# Fitting a nanobody to a tRNA-uridine aminocarboxypropyltransferase

The site on this Alteromonadaceae tRNA-uridine aminocarboxypropyltransferase posed a problem of mixed chemistry. Aromatic and aliphatic side chains lay among serine-rich loops and charges of both signs, so a binder had to cover nonpolar surface without leaving the neighboring polar groups stripped of water and partners.

Target sequence: MRQQCSTCHYPVKTCICHAVQPVSNLTEVIVLQHPKESLHAKNTVRLLQLALTKISTYVGKSADDFSPLRHKLSTDPKPTAVFYPSPDSSAISAVTSRDTTRITRVIFIDSSWKQAFGIWQNNPWLNQFTFYQLPAETTGQYHIRQSKLQHSLSTLEAVAYGLYYVEQLDPKPLVDLLCAFTQRWQTYIPVR

Starting nanobody, numbered sequentially along its chain: QVQLQESGGGLVQAGGSLKLSCTASGLDFDDYDMGWFRQIARKKREFVASIQGPFGRTNYLDSVKGRFIISRDDAKNTLYLQMNSLKPEDTAVYYCAAGNSFWFITRASAYDYWGQGTQVTVSS

Predicted structure:
């Protein structure tokens, strides 16, 4: 069994606790995580869990898997939006700040396209909420530089910019954490 | 091992047309966003067009809208770029790219796999 940090649950060699800057988000973040994604050592949803004050993660695929979440949503109704780029998604960037302040809960999916399509198909209860997409490119003050990022680290970045659009939260602490994680990961991977 | 192979480039006169193809192997093609980028000598790679996941939503660079059409054939694992009304400024090396990040699909960073490129030259 690989030795893990007791706080961040990354391997001890790639422990990231020192780079975490707590982010006090007002909008509750919910991540629907496909079971295959929850098993990846470099999955960045864990970084979000370390940094954000209001975040919950639910692992599953089917409506039954998400029964605890569905119960929570029915007993604590809040204005909720889903970030998933479906055909019916509205551009969040086209919504005025007054309208976005009415969103107090956001749902993101952490999966591949086929996995997300399956979750979307098998969870019609999601359709009660408004769907938004992020801009195809980001034009905010804190543009993320390409050279340090590898692979599908986009869930953390998507959440950071989703919170920027919904509550004007500064994305920099999360972006910096992602950059620090990526650099540490590269440092401890053997070069061939 | 993922491989992306572009074809269909060449020399064409201004106003002409070309159709680029990109054949993918080693990946589950319909699980990916696909894009075309181009690189003009000594400049950064420029986004041209993308086609997103299972819904097929497209994005285009403003200067190519209405002239270029991106499409995909998932049964053949092939991405296409139909380029019409070509201009000398369209001269570049065109790259096929694949990524599965949902988001930011006009950015090169959204794409994990890249082809070797195919030259398109538009003469005046």
């Amino acid at each position: 069994m690989r030795q893990q940090c007791s706080t961040c649950h990354y391997p001890v060699k790639t422990c990231i606790c020192h780079a975490v800057q707590p982010v006090s988000n007002l909008t509750e973040v919910i991540v629907l995580q496909h079971p295959k994604e929850s098993l990846h050592a470099k999955n960045t949803v864990r970084l979000l869990q370390l940094a954000l004050t209001k975040i919950s993660t639910y692992v599953g695929k089917s409506a039954d898997d998400f029964s605890p979440l569905r119960h929570k949503l029915s007993t604590d109704p809040k204005p909720t939006a889903v970030f998933y780029p479906s055909p019916d998604s509205s551009a969040i960037s086209a919504v005025t700040s007054r309208d976005t302040t009415r969103i107090t809960r956001v749902i993101f999916i952490d999966s591949s396209w086929k996995q997300a399509f399956g979750i979307w198909q098998n969870n019609p209860w999601l359709n009660q909420f408004t769907f938004y997409q992020l801009p195809a490119e980001t034009t905010g003050q804190y543009h993320i530089r390409q050279s340090k990022l590898q692979h599908s680290l986009s869930t953390l970045e998507a959440v950071a910019y989703g919170l920027y659009y919904v509550e004007q939260l500064d994305p920099k602490p999360l972006v910096d954490l992602l950059c620090a994680f990526t650099q540490r990961w590269q440092t401890y991977i053997p070069v061939r | 091992q993922v491989q992306l192979q572009e074809s269909g480039g060449g020399l064409v006169q201004a106003g002409g047309s070309l159709k680029l193809s990109c054949t993918a192997s080693g990946l589950d093609f319909d699980d990916y966003d696909m894009g075309w980028f181009r690189q003009i000598a000594r400049k950064k790679r420029e986004f041209v067009a993308s086609i997103q996941g299972p819904f097929g939503r497209t994005n285009y660079l403003d200067s190519v809208k209405g002239r270029f059409i991106i499409s995909r054939d998932d049964a053949k694992n092939t991405l296409y770029l139909q380029m019409n009304s070509l201009k000398p400024e369209d001269t570049a090396v065109y790259y096929c790219a694949a990524g599965n990040s949902f988001w930011f699909i006009t950015r090169a960073s959204a794409y994990d796999y890249w082809g070797q490129g195919t030259q398109v030259t538009v003469s005046s």

The structures and binding effects described here were all computed and would need confirming by experiment.

In the starting model, the binder's CDR1 offered aspartates to target W113 and K114, while CDR2 lay against target W113, F117 and the loop around P85. CDR3 stretched from there to target L134, A158 and Y161. This design served as the current lead until a variant surpassed it.

## S to L at position 101

S to L at position 101 was likely a large setback. The backbone of this CDR3 serine had hydrogen-bonded to target S154, and with leucine the binder could not be placed reliably. A branched side chain may have crowded that close approach.

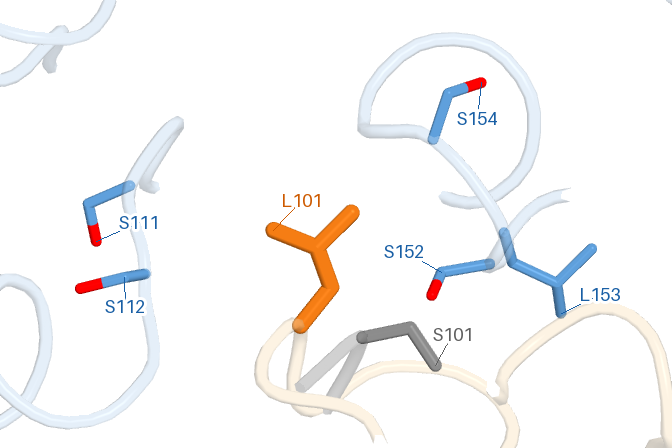
S to L at position 101, old side chain gray and new orange, with target residues including S112 and S154 in blue. Here and below, any dashes link polar atoms that lie close in one sampled model; the text counts only contacts that most of the models share.

## G to M at position 53 and I to W at position 105

Predicted binding after G to M at position 53 and I to W at position 105 was worse than the current lead's. G53 in CDR2 had grazed target W113, and I105 in CDR3 had made a main-chain hydrogen bond with target A136. Both substitutions added bulk, but no dependable complex emerged, and neither could be blamed alone.

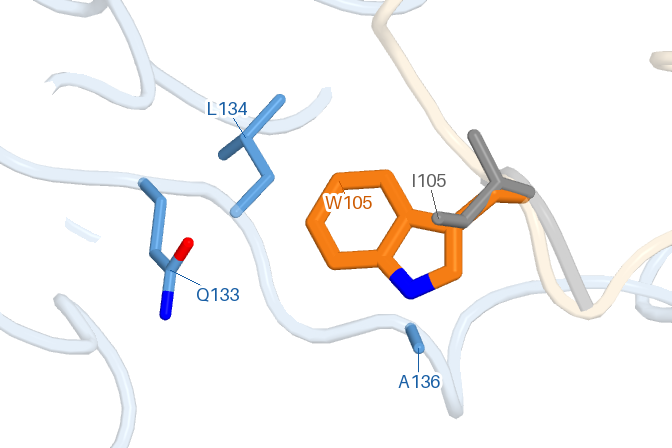
I to W at position 105, near target Q133, L134 and A136.

## F to L at position 102 and F to Y at position 104

The variant with F to L at position 102 and F to Y at position 104 was predicted to be strongly affinity-lowering. In CDR3, F102 had rested on target P85, S112, W113 and A116, and F104 on target L134, T138, E157, A158 and Y161. The binding mode became uncertain, and this step could not separate the two effects.

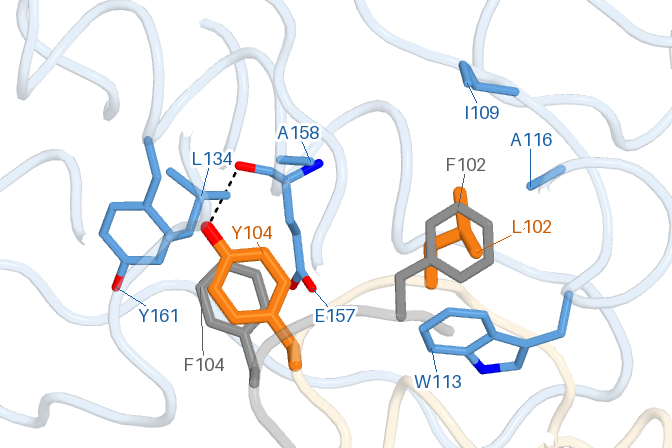
F to L at position 102 and F to Y at position 104, with target W113, A116, L134 and Y161.

## F to Y at position 104

Here F to Y at position 104, on its own, sharply lowered computed binding. One added hydroxyl was enough to leave no trustworthy complex, and could have accounted for the previous result. The ring tip perhaps faced a spot where a hydroxyl found neither room nor a partner.

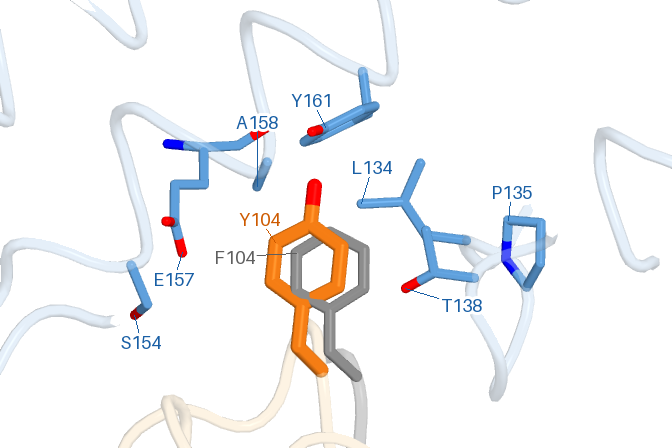
F to Y at position 104, among target L134, T138, E157, A158 and Y161.

## N to W at position 100

N to W at position 100 was expected to be a setback. N100 in CDR3 had only brushed target S112, W113 and S152, and the variant found no convincing placement. Light contact need not mean free space, and the indole was possibly too large.

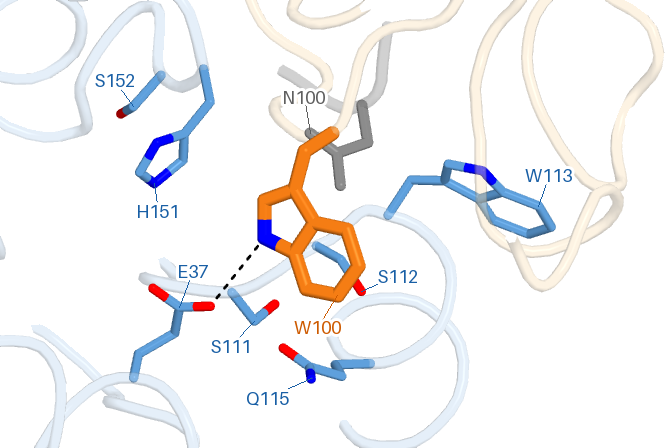
N to W at position 100, beside target S112, W113 and S152.

## F to E at position 55

Modelled binding after F to E at position 55 was far worse than the current lead's. This CDR2 ring had nestled against target Y84, S86, P87, W113, F117 and W120. No reliable arrangement survived, plausibly because glutamate gave up the aromatic packing and brought a charge to a largely nonpolar patch.

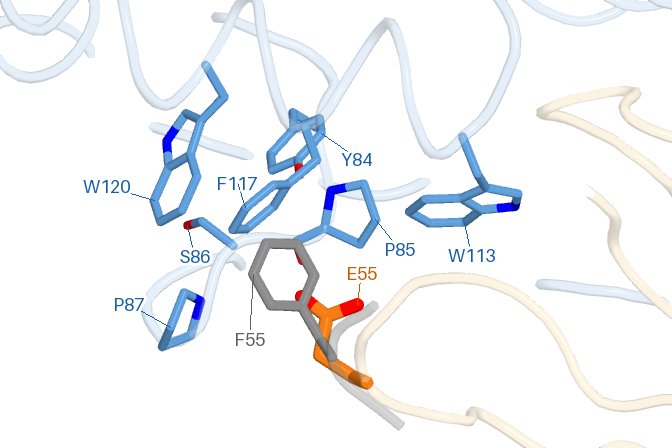
F to E at position 55, with target Y84, P87, W113, F117 and W120.

## D to N at position 33

The variant with D to N at position 33 was computed to be affinity-enhancing and became the current lead. D33 in CDR1 had packed against and hydrogen-bonded to target W113, whereas N33 held no consistent contact, so the local picture did not explain the gain.

Elsewhere, binder D31 lost its bond to the backbone of target W113, but binder N100 gained one. Binder S101 also added packing against target H151 and a hydrogen bond to S154. Removing the charge may have let the loops settle differently.

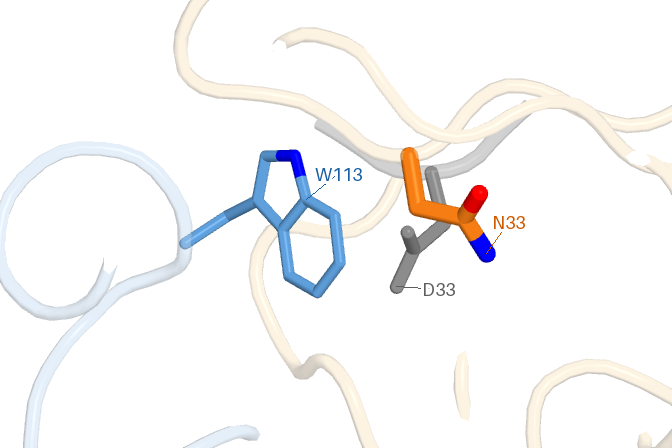
D to N at position 33, next to target W113.

## P to Y at position 54

P to Y at position 54 greatly raised predicted binding and was carried forward with N33. Like the proline, this CDR2 tyrosine lay on target W113 and F117, but its broad ring probably covered those aromatics better.

The polar contacts shifted too. Binder D31 replaced D28 and D30 as the salt-bridge partner of target K114, while losing its bond to that lysine's backbone. Binder R57 reached target S89, and binder T106 met target E137.

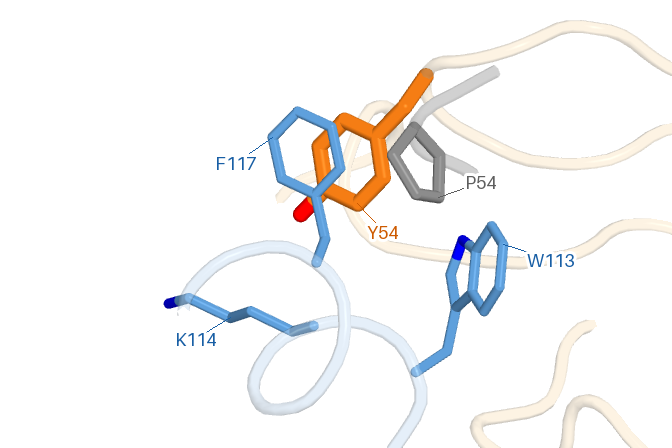
P to Y at position 54, with target W113, K114 and F117.

## Y to Q at position 54

Y to Q at position 54 was likely a setback, so tyrosine stayed. Glutamine still touched target F117 but let go of W113, supporting the idea that a wide ring face suited this position.

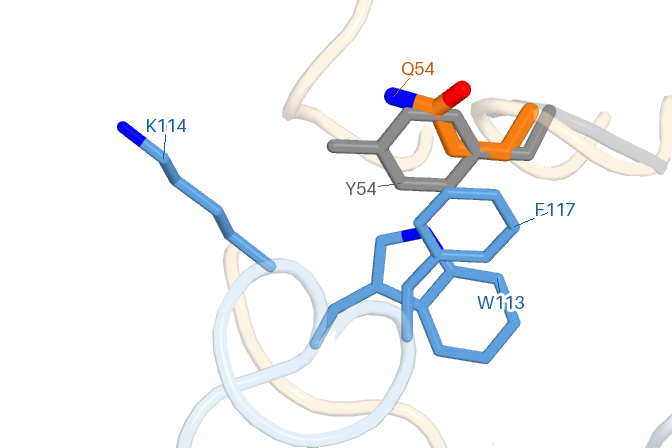
Y to Q at position 54, with target W113, K114 and F117.

## D to E at position 31

Predicted binding after D to E at position 31 was on par with the current lead's, and aspartate was retained. Either CDR1 acid packed against target K114 and formed a salt bridge with it. The flexible lysine presumably accommodated the extra methylene.

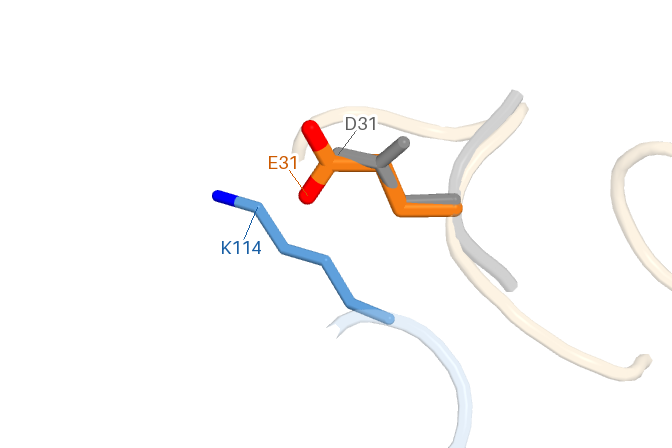
D to E at position 31, beside target K114.

## Y to E at position 54 and F to Y at position 104

The variant with Y to E at position 54 and F to Y at position 104 was modelled as strongly affinity-lowering. It removed the ring covering target W113 and F117 and repeated a substitution already unfavorable alone. With no credible complex to inspect, the glutamate's share remained unknown.

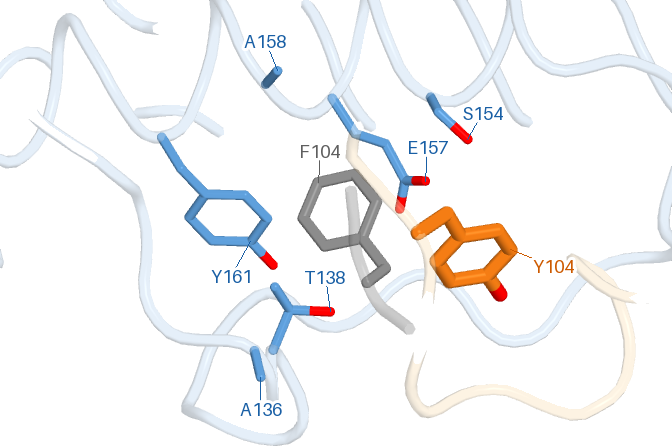
F to Y at position 104, with the variant laid onto the earlier design's pose, near target T138, E157, A158 and Y161.

## F to S at position 55

Here F to S at position 55 lowered expected binding steeply, and the binder's placement was again unresolved. Serine was neutral yet fared badly, as glutamate had, suggesting that the common cost was losing the ring against target Y84, W113, F117 and W120.

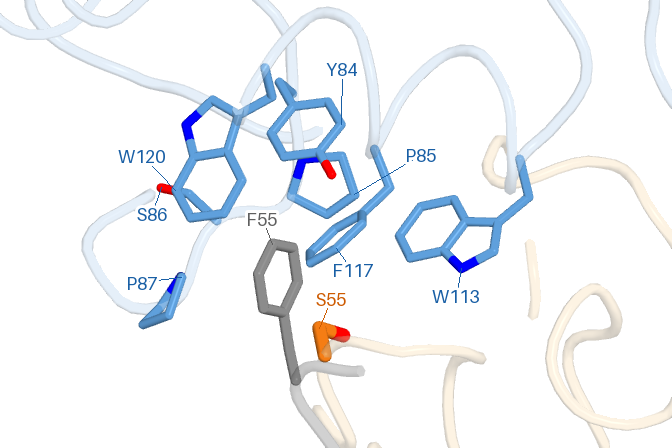
F to S at position 55, with target Y84, P87, W113, F117 and W120.

## N to D at position 100 and F to W at position 104

N to D at position 100 with F to W at position 104 was likely an improvement, and both entered the current lead. Binder D100 kept the asparagine's contacts with target S112 and W113. Binder W104 kept the phenylalanine's partners, added target L134, E137, L149 and S154, and hydrogen-bonded to the S154 backbone. Binder S109 gained a main-chain bond with target L149, while binder R57 and T106 released target S89 and E137, respectively.

An indole offers more surface than tyrosine and holds its donor on the side of the ring, which might explain their different fates. Still, neither substitution was tested alone, so the credit belonged to the pair.

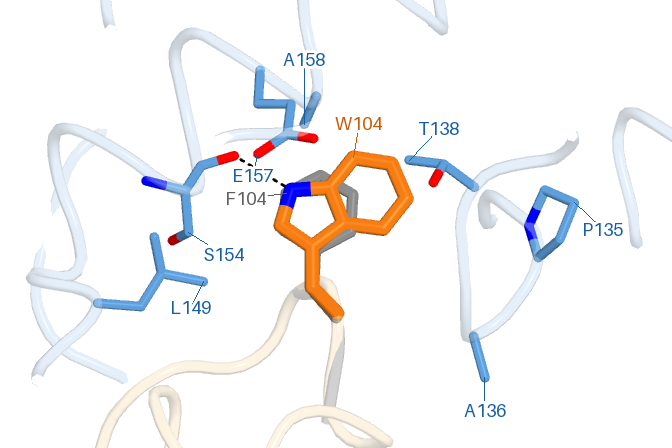
F to W at position 104, among target T138, L149, S154, E157 and A158.

## F to G at position 102

Computed binding after F to G at position 102 fell far below the current lead's. The ring had filled the space between target Y84, P85, S112, W113 and A116, whereas glycine scarcely reached P85 and W113. Binder Q52 and W103 also lost contacts with target P85, so an empty cavity and a looser loop may both have contributed.

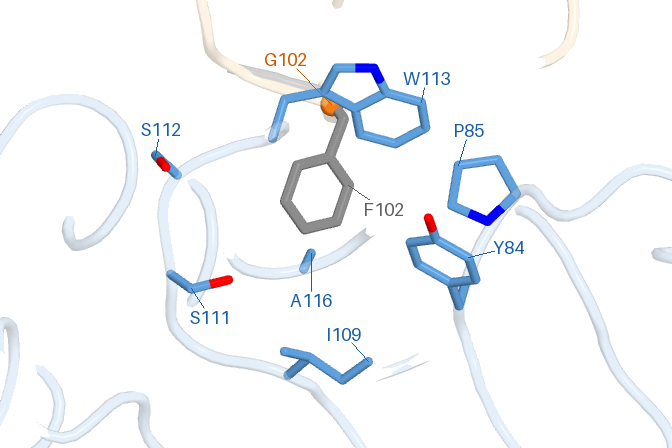
F to G at position 102, with target Y84, P85, S112, W113 and A116.

## F to L at position 102

The variant with F to L at position 102 was predicted to be affinity-preserving and was not carried forward. Leucine kept the ring's target partners except P85, suggesting that nonpolar bulk mattered more here than aromaticity. The main-chain bond from binder I105 to target A136 disappeared, as it had with glycine, so that loss alone was unlikely to be decisive.

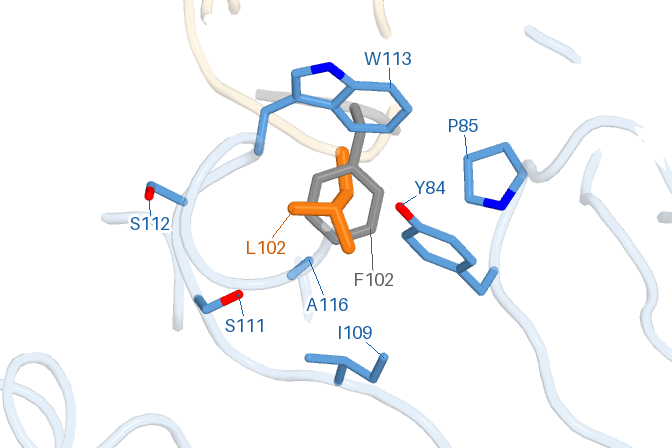
F to L at position 102, with target Y84, P85, S112, W113 and A116.

## D to E at position 112

Here D to E at position 112 kept modelled binding steady, leaving the current lead unchanged. The CDR3 aspartate had formed a salt bridge with target K148, which glutamate only skimmed. Either that bridge contributed little, or a regained bond from binder R57 to target S89 compensated.

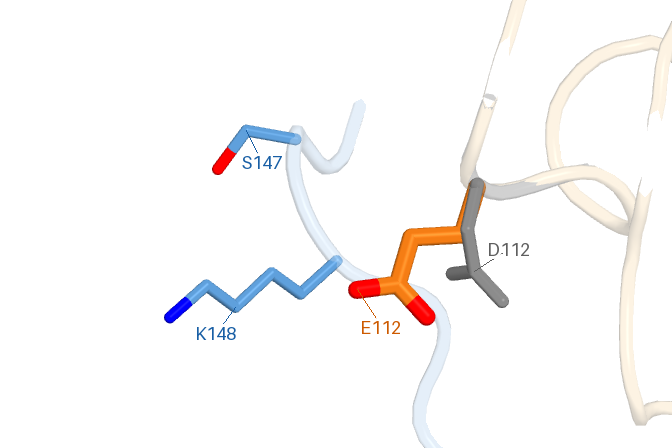
D to E at position 112, near target S147 and K148.

## N to S at positions 33 and 59

N to S at positions 33 and 59 together was likely a large setback. In the current lead, N33 had come to lie against target W113 and hydrogen-bond to it, but the shorter serine hardly reached it. Position 59 in CDR2 stayed at the fringe of target A136, and contacts elsewhere with target P85 and the A136 backbone were lost. The structure pointed toward position 33, although the effects were not separated.

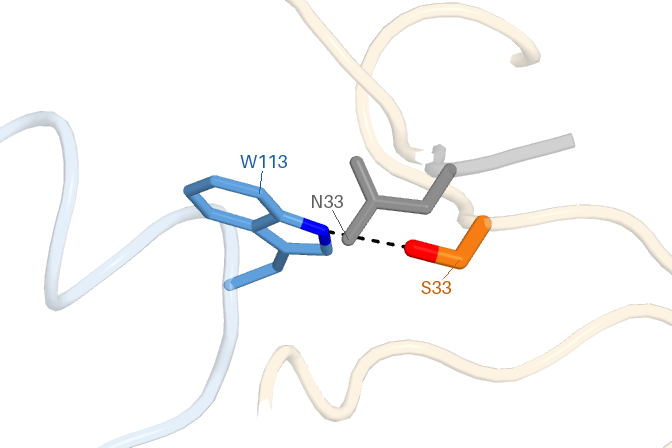
N to S at position 33, next to target W113.

## The resulting design

The best design overall combined D to N at position 33, P to Y at position 54, N to D at position 100 and F to W at position 104. It was predicted to bind far better than the starting nanobody, with a confidently modelled interface.

Its sequence: QVQLQESGGGLVQAGGSLKLSCTASGLDFDDYNMGWFRQIARKKREFVASIQGYFGRTNYLDSVKGRFIISRDDAKNTLYLQMNSLKPEDTAVYYCAAGDSFWWITRASAYDYWGQGTQVTVSS

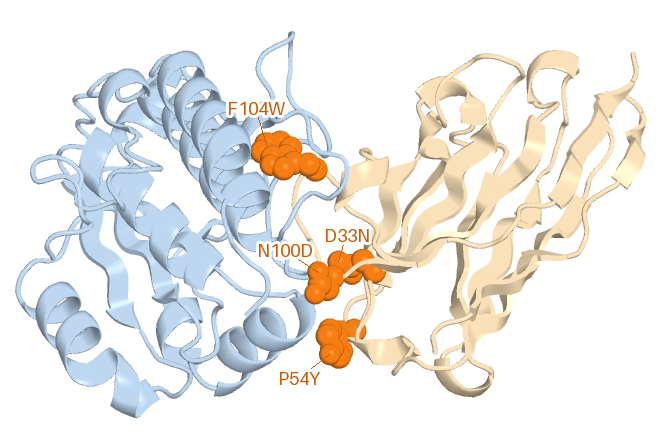
The whole complex, target pale blue and binder pale orange, with side chains that differ from the start as orange spheres.

## What this target wants from a binder

The predictions favored aromatic rings at binder positions 54 and 55, over target W113 and F117, and nonpolar bulk at position 102, either phenylalanine or leucine. Toward target L134 and A158, they favored binder W104, tested only alongside D100. The neighboring W103 packed broadly but was never varied. Among the binder's polar positions, asparagine was preferred to aspartate at 33, while 31 and 112 accepted either acid.

The models argued against a small or charged residue at binder position 55, glutamine at 54, glycine at 102 and tyrosine at 104. They also disfavored tryptophan at 100 and leucine at 101, where the CDR3 backbone ran close to the target and appeared to leave little room.